Mutating a nanobody against an antibiotic biosynthesis monooxygenase

The target is an antibiotic biosynthesis monooxygenase from Pseudomonadota.

Target sequence: MLIILGYVHVEPSVLRQFKDDMKLLANSVRAREGNISYDVAVQDCLAGKLLISERWENQIALSAHLESAETVAFIDRWQNSMKGEILKYDVFNERGLMEL

Starting nanobody, numbered sequentially like the target: QVQLVETGGGLVQAGGSLRLSCAASGSVSSILAMGWFRQAPGKEREFVATIGLILGKIYYADSVKGRFTISRDNGKNMVYLQMHSLKPEDTAIYYCAALVALGSSDGGLRLYWGQGTQVTVSS

Predicted starting complex, target first:
Amino acid sequence: MLIILGYVHVEPSVLRQFKDDMKLLANSVRAREGNISYDVAVQDCLAGKLLISERWENQIALSAHLESAETVAFIDRWQNSMKGEILKYDVFNERGLMEL
Amino acid sequence: QVQLVETGGGLVQAGGSLRLSCAASGSVSSILAMGWFRQAPGKEREFVATIGLILGKIYYADSVKGRFTISRDNGKNMVYLQMHSLKPEDTAIYYCAALVALGSSDGGLRLYWGQGTQVTVSS
């Protein structure tokens, strides 16, 4: 399983527009095979900062998302207005918080 | 850094065919996908086609489905757009694009552009 975590910064003046576009992308991504979750939340609206949290079954599913026409279109629209700090983690042995 | 060079544009009659080529150079190991966009005079740039690096997944704009074919050379960073049944509406500058993964600390994706090649379809 893969976890994608991090932050995206945009100019505060475009935060609403960026968030709305991210919400549309997220809705499409959640329907894709191998997406477990895809979440975007405004962390600090004054700083234009959003939290990104994604879970993917495997690298094939993540790569299909990154290569998709929707992802390319999104990057084309926003790449000059956003900065990202996003990392990928390989995770094993998912269990409830209280399980050993 | 990635550099993209398009070739194969030109003048063709309606119903004709052209093949565009795009060569990627520089930091090519980080390329996730390559594709084609086009811009007609007085219009915004529009998506044409993309091909993924590893999975080979292909996407087309509805306006070119069944007429255009995107492909990639195995072992080279070359992408091709075979265009058939060309129409005057296909007249545009065609741009090669590459989606590149930046370093993990930047967490970003970046889209790089070629210089463009002119395709003109006469009626």

All structures and outcomes here are computed by a prediction model, not measured, and real binding may differ.

Q: The starting design is the first baseline, and the model cannot place it reliably on the target, so its residues have no known contacts. What does L99V, in the nanobody's CDR3 loop, do?

A: Computed binding goes down. Valine keeps the position hydrophobic with one carbon fewer, but the placement remains uncertain, so no contact explains the drop.

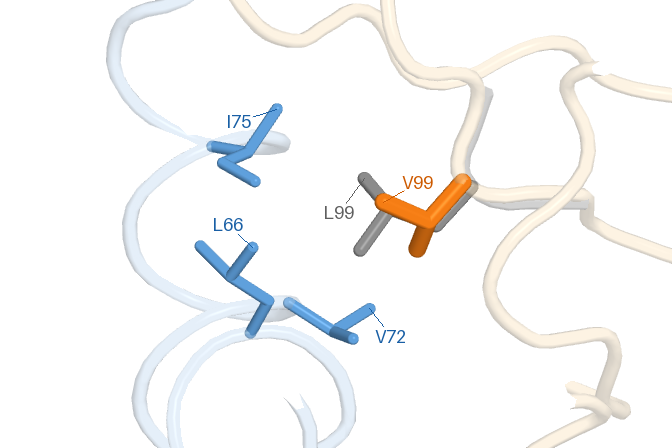
Nanobody L99V near target L66, V72 and I75, with the old side chain gray, the new one orange and target residues blue. Each close-up shows one of several predicted models, with close polar atoms joined by dashes; the discussion ignores those that don't recur across predictions.

Q: What if L99V comes with S104W, a large aromatic in place of a small polar CDR3 residue?

A: The pair is expected to hurt. Tryptophan offers plenty of surface to bury, yet no dependable complex emerges.

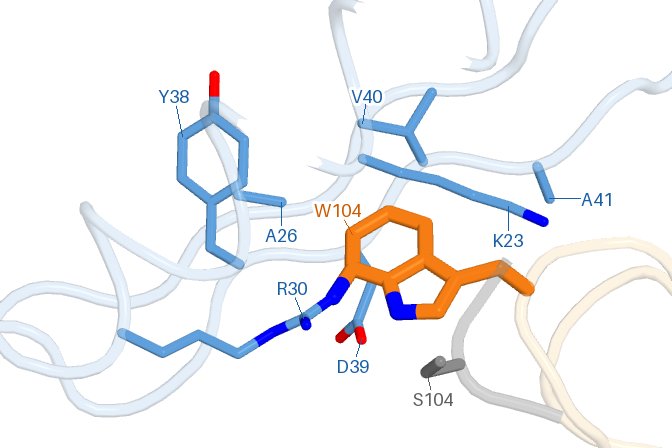
S104W near target K23, R30 and Y38, with the old binder laid onto the new pose.

Q: How about trimming two side chains, with I54V in CDR2 and R110A in CDR3?

A: This candidate is less likely to bind, by the model. With its position still unsettled, neither the lost methyl group nor the lost charge can be blamed.

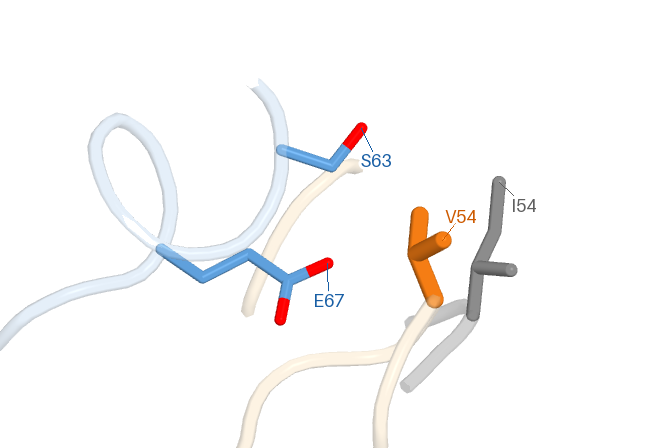
I54V beside target S63 and E67.

Q: The next candidate makes CDR2 more polar with L55H, and adds charge and bulk to CDR3 with S105K and G107L. How does it fare?

A: The three together are predicted to weaken binding. Again there are no trustworthy contacts to say why.

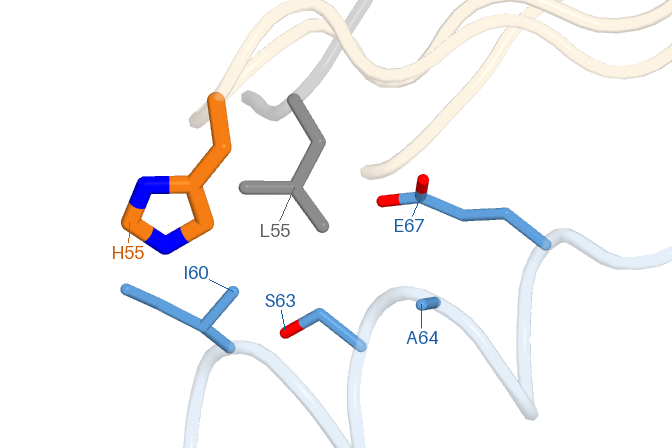
L55H among target I60, S63, A64 and E67.

Q: What comes of adding an aromatic ring to CDR1 with L32F while trading one in CDR2 for a positive charge with Y59R?

A: Computed binding stays about level, and the nanobody still has no clear site. The baseline stands.

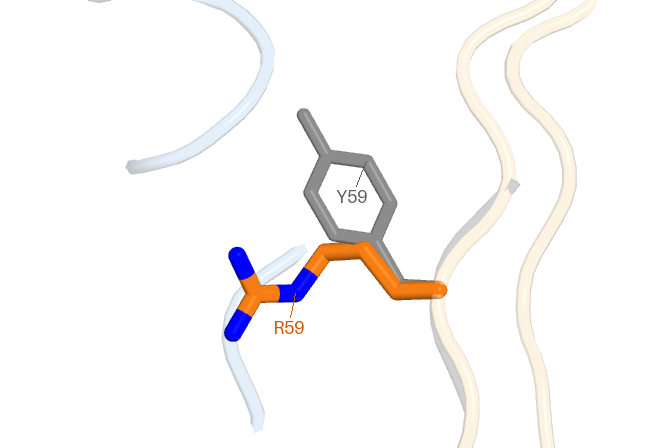
Y59R, with the old binder laid onto the new pose and no target residue close enough to draw.

Q: And Y59W, a larger ring in CDR2, together with the more flexible L111M in CDR3?

A: These are expected to hurt. Both keep the general character of the old residue, and the uncertain structure offers no explanation.

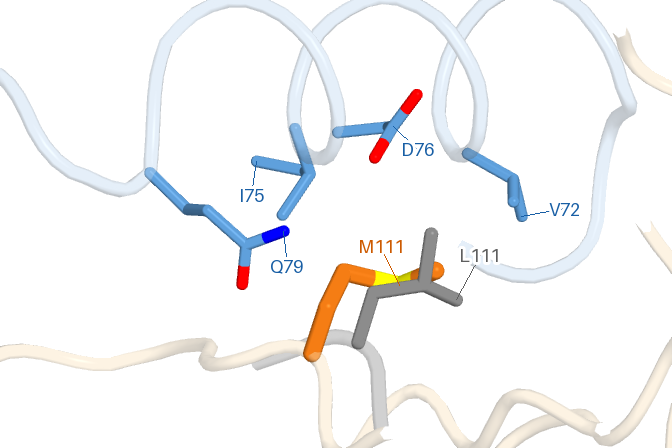
L111M near target V72, I75, D76 and Q79.

Q: D106E and R110K reshape two CDR3 side chains while preserving their charges. Does that matter?

A: Hardly: predicted binding is about the same and the placement is still in doubt, so neither mutation is kept.

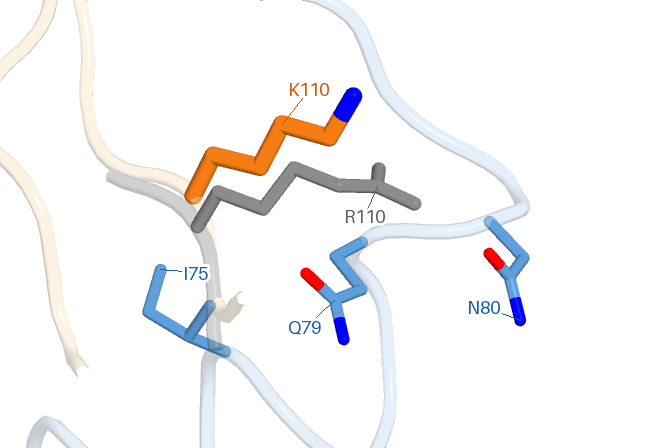
R110K near target I75, Q79 and N80.

Q: K57S replaces a long, positive CDR2 side chain, with no established partner, by a short hydroxyl. What happens?

A: Computed binding goes up sharply, and K57S enters the baseline. The nanobody now has a well-defined position, with S57 hydrogen bonding to E67, on a target helix, through both backbone and side chain.

Lysine might seem the natural partner for a glutamate. A likely reading is that serine holds its hydroxyl close to the backbone, letting both groups grip E67, whereas lysine's charge sits at the end of a long, floppy chain.

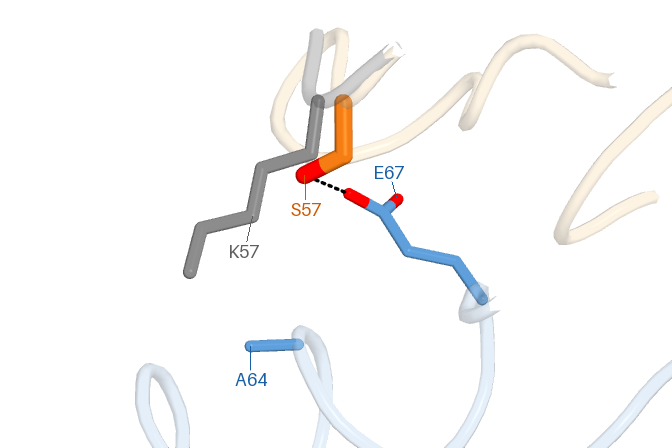
K57S beside target A64 and E67.

Q: In CDR3, S104 and G107 make backbone-to-backbone hydrogen bonds with target strand residues I86 and G84, respectively, and S104 also rests against target L87. What do S104V and G107Q do?

A: They are predicted to destabilize the complex. Both bonds disappear, leaving V104 grazing target L87 and Q107 grazing target G84 and E85. Even S57 loses its bonds to target E67. Backbone pairing needs precise geometry, which the bulkier residues may disturb, though their effects cannot be separated.

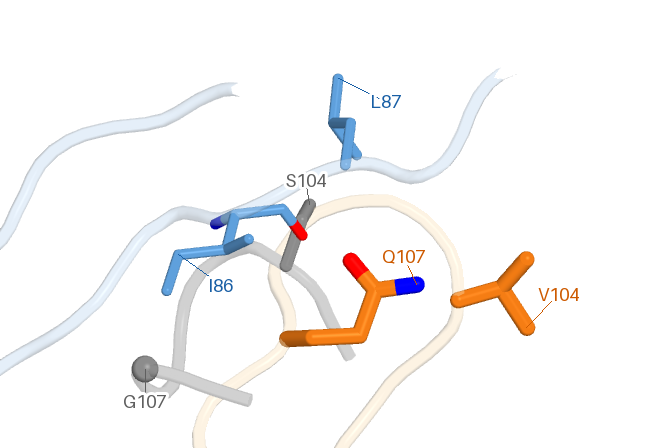
G107Q and S104V near target I86 and L87, with the old binder laid onto the new pose.

Q: In CDR1, L32 only brushes target L66 and E67, and in CDR3, S105 only brushes target G84. What about L32I with S105R?

A: This candidate is predicted to strengthen binding and becomes the baseline. I32 packs against target L66, while R105 lightly touches target G84 and E85. Elsewhere, nanobody I54 gains packing with target S63, and S104 loses it with target L87. Isoleucine's shape may suit the hydrophobic L66, and arginine may benefit from the acidic E85, but either could be responsible.

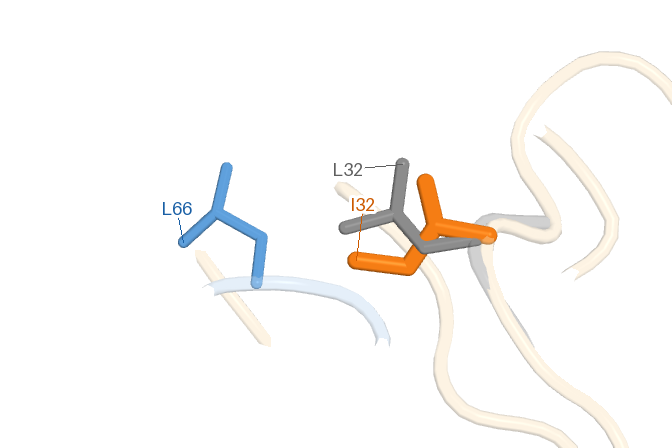
L32I next to target L66.

Q: In CDR2, L53 scarcely reaches target E67, while I54 and L55 hydrogen bond to it through their backbones. I54 also packs against target S63, and L55 against target I60, S63, A64 and E67. What follows from L53F, I54A and L55V?

A: The trio is predicted to stabilize the complex, and all three are carried forward. F53 adds a backbone hydrogen bond to target E67, and A54 and V55 keep theirs. Packing actually shrinks: A54 gives up target S63, and V55 retains only target A64 and E67. Smaller side chains at 54 and 55 may let the loop's backbone close around the glutamate.

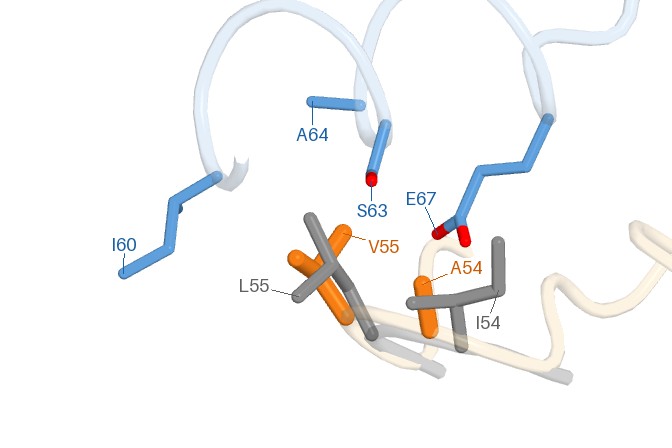
L55V and I54A against target I60, S63, A64 and E67.

Q: V55 lies against target A64 and E67, L102 in CDR3 has no lasting contact, and R110 hydrogen bonds to the backbone of target Q79. How does a candidate with V55L, L102T and R110A do?

A: Computed binding goes down. L55 regains target I60 and S63, T102 stays out of steady contact, and A110 merely skims target I75 and Q79. Nanobody F53 and G56 lose their backbone bonds to target E67, and framework F47 comes away from target A69. Leucine may displace CDR2, but the lost arginine bond is also a suspect.

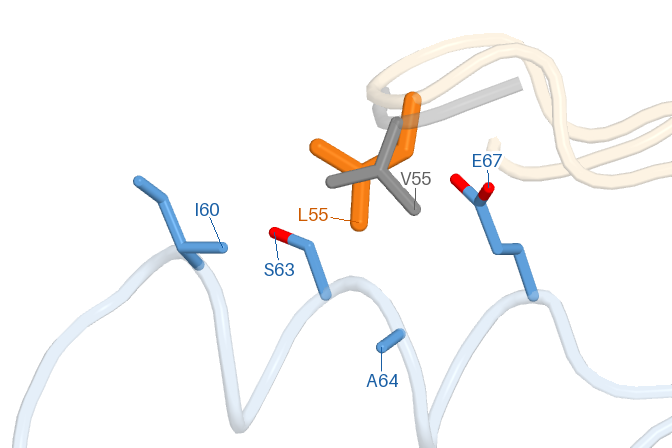
V55L facing target I60, S63, A64 and E67.

Q: T50, in CDR2, lightly touches target A69 and V72, S57 bonds to and packs against target E67, and R105 now leans on target L87. What is the effect of T50S, S57Y and R105Y?

A: By the model, this candidate is far less likely to bind. S50 has no stable contact, Y105 just grazes target G84, and Y57 packs against target A64 instead of bonding to E67. Tyrosine has a hydroxyl too, but probably holds it too far out to stand in for serine. The other two mutations may add to the loss.

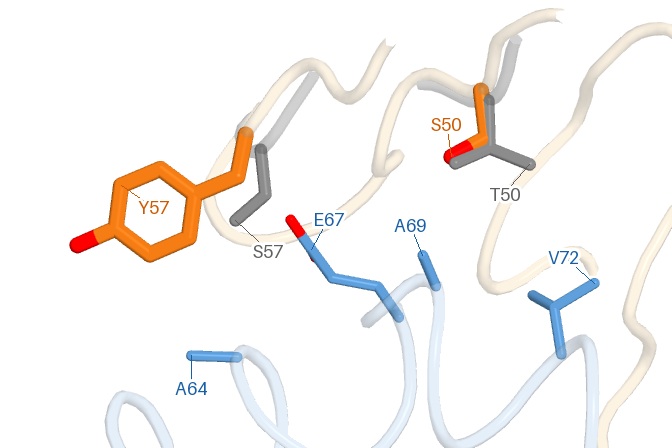
S57Y and T50S near target A64, E67, A69 and V72.

Q: What about just V55L and R110A, changing the valine on target A64 and E67 and the arginine bonded to target Q79?

A: The pair is predicted to weaken binding, so L102T is not needed for a drop. L55 again spreads onto target I60 and S63, A110 loses the bond to Q79, and nanobody L111 gains packing with target I75. Once more F53 loses its bond to target E67, suggesting that the extra packing comes at the expense of loop geometry.

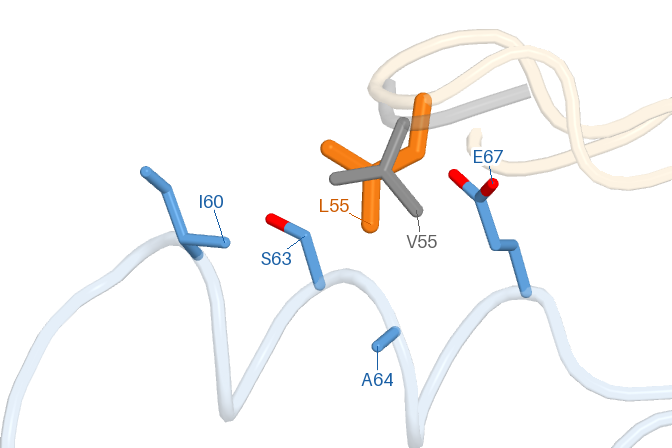
V55L alongside target I60, S63, A64 and E67.

Q: A33, in CDR1, packs against target E67, and D106, in CDR3, is in faint contact with target G84. Do A33S and D106R shift anything?

A: Computed binding barely moves, and the baseline is unchanged. S33 only brushes target E67 and V72, and R106 target G84 and E85. Nanobody L99 loses its packing on target V72, and G107 its bond to target G84. A friendlier charge near E85 might offset those losses, but the contacts do not settle it.

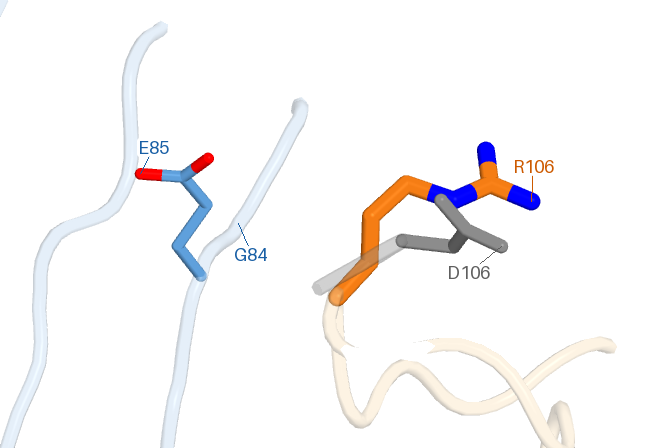
D106R near target G84 and E85.

Q: S57 holds target E67, and L99 sits against target V72 and I75. What happens with S57G and L99W?

A: They are predicted to destabilize the complex severely, and the model can no longer place the nanobody reliably. Glycine removes the hydroxyl that bonds to E67, and tryptophan may be too large for leucine's spot on the helix. Either could account for the result.

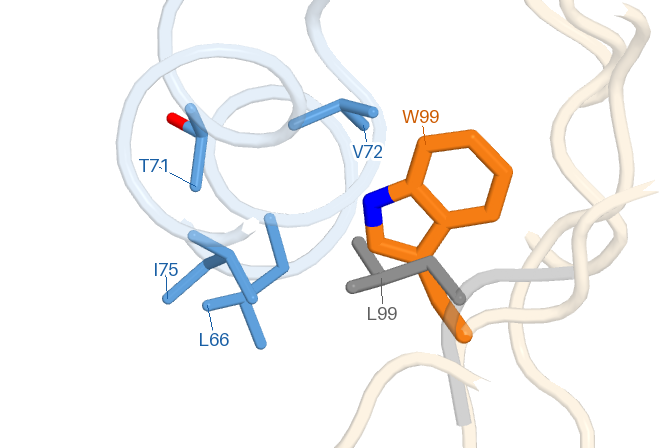
L99W among target L66, T71, V72 and I75.

Q: A33 contacts target E67, V55 target A64 and E67, and L99 target V72 and I75. How do A33K, V55F and L99V fare together?

A: Computed binding falls steeply, and the placement becomes uncertain. Lysine and phenylalanine could crowd the region around E67, while valine may fall short of the hydrophobic patch. These are guesses, since all three change at once.

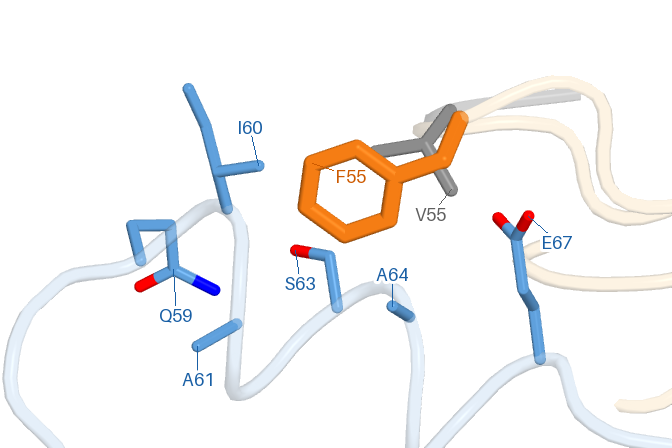
V55F near target I60, S63, A64 and E67, with the variant laid onto the earlier design's pose.

Q: L102 has no steady partner, and R110 bonds to the backbone of target Q79. What do L102T and R110A do by themselves?

A: Predicted binding is essentially unchanged, and the baseline stays. T102 still has no lasting contact, and A110 gives up the hydrogen bond, only skimming target I75 and Q79. That bond therefore looks dispensable. Because the same pair is expected to hurt when V55L is added, leucine at 55 is the likely cause of those earlier drops.

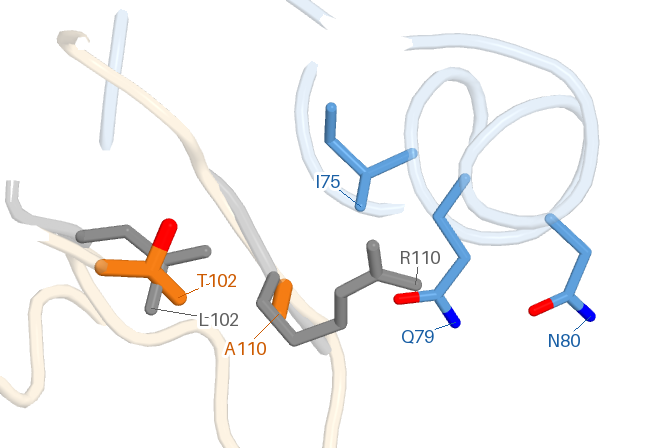
R110A and L102T, with target I75, Q79 and N80.

The best design carries L32I, L53F, I54A, L55V, K57S and S105R. It is far more likely to bind than the start, by the model, and its interface is confidently predicted.

Final sequence: QVQLVETGGGLVQAGGSLRLSCAASGSVSSIIAMGWFRQAPGKEREFVATIGFAVGSIYYADSVKGRFTISRDNGKNMVYLQMHSLKPEDTAIYYCAALVALGSRDGGLRLYWGQGTQVTVSS

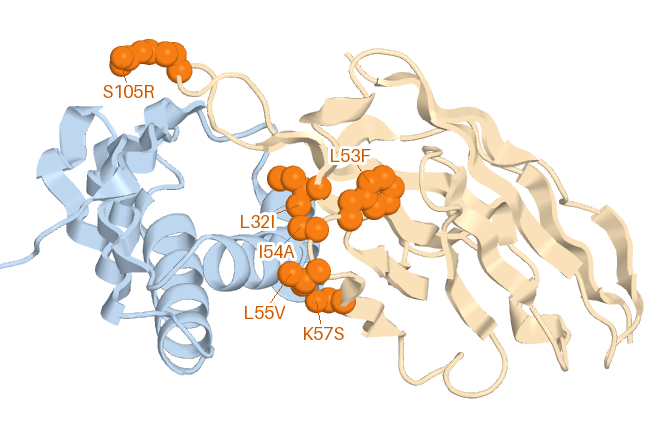
The final complex, with the target pale blue, the nanobody pale orange and the side chains that differ from the start as orange spheres.

The predictions favor, above all, a CDR2 that cradles target E67. Nanobody residues 53 to 57 all hydrogen bond to it through their backbones, and serine at 57 adds a side-chain bond. Valine is preferred to leucine at 55, alanine at 54 belongs to the same favorable set, and I32 and A33 pack alongside on target L66 and E67.

The neighboring target surface takes hydrophobic side chains in the model: nanobody F47 and Y59 on A69, and F37, L99, L109 and L111 across V72 and I75. At the edges, framework R45 forms a salt bridge with target D76 and W113 packs against it, while nanobody R105 rests on target L87 and G107 pairs with the backbone of target G84. Several of these positions, including the framework ones, are never varied, so their value is inferred from structure alone.

The predictions argue against long or bulky residues at 55 and 57 and, less firmly, against resizing L99 or enlarging S104 and G107. Positions 102 and 110 appear more forgiving. Extra packing is not favored when it costs backbone hydrogen bonds to target E67.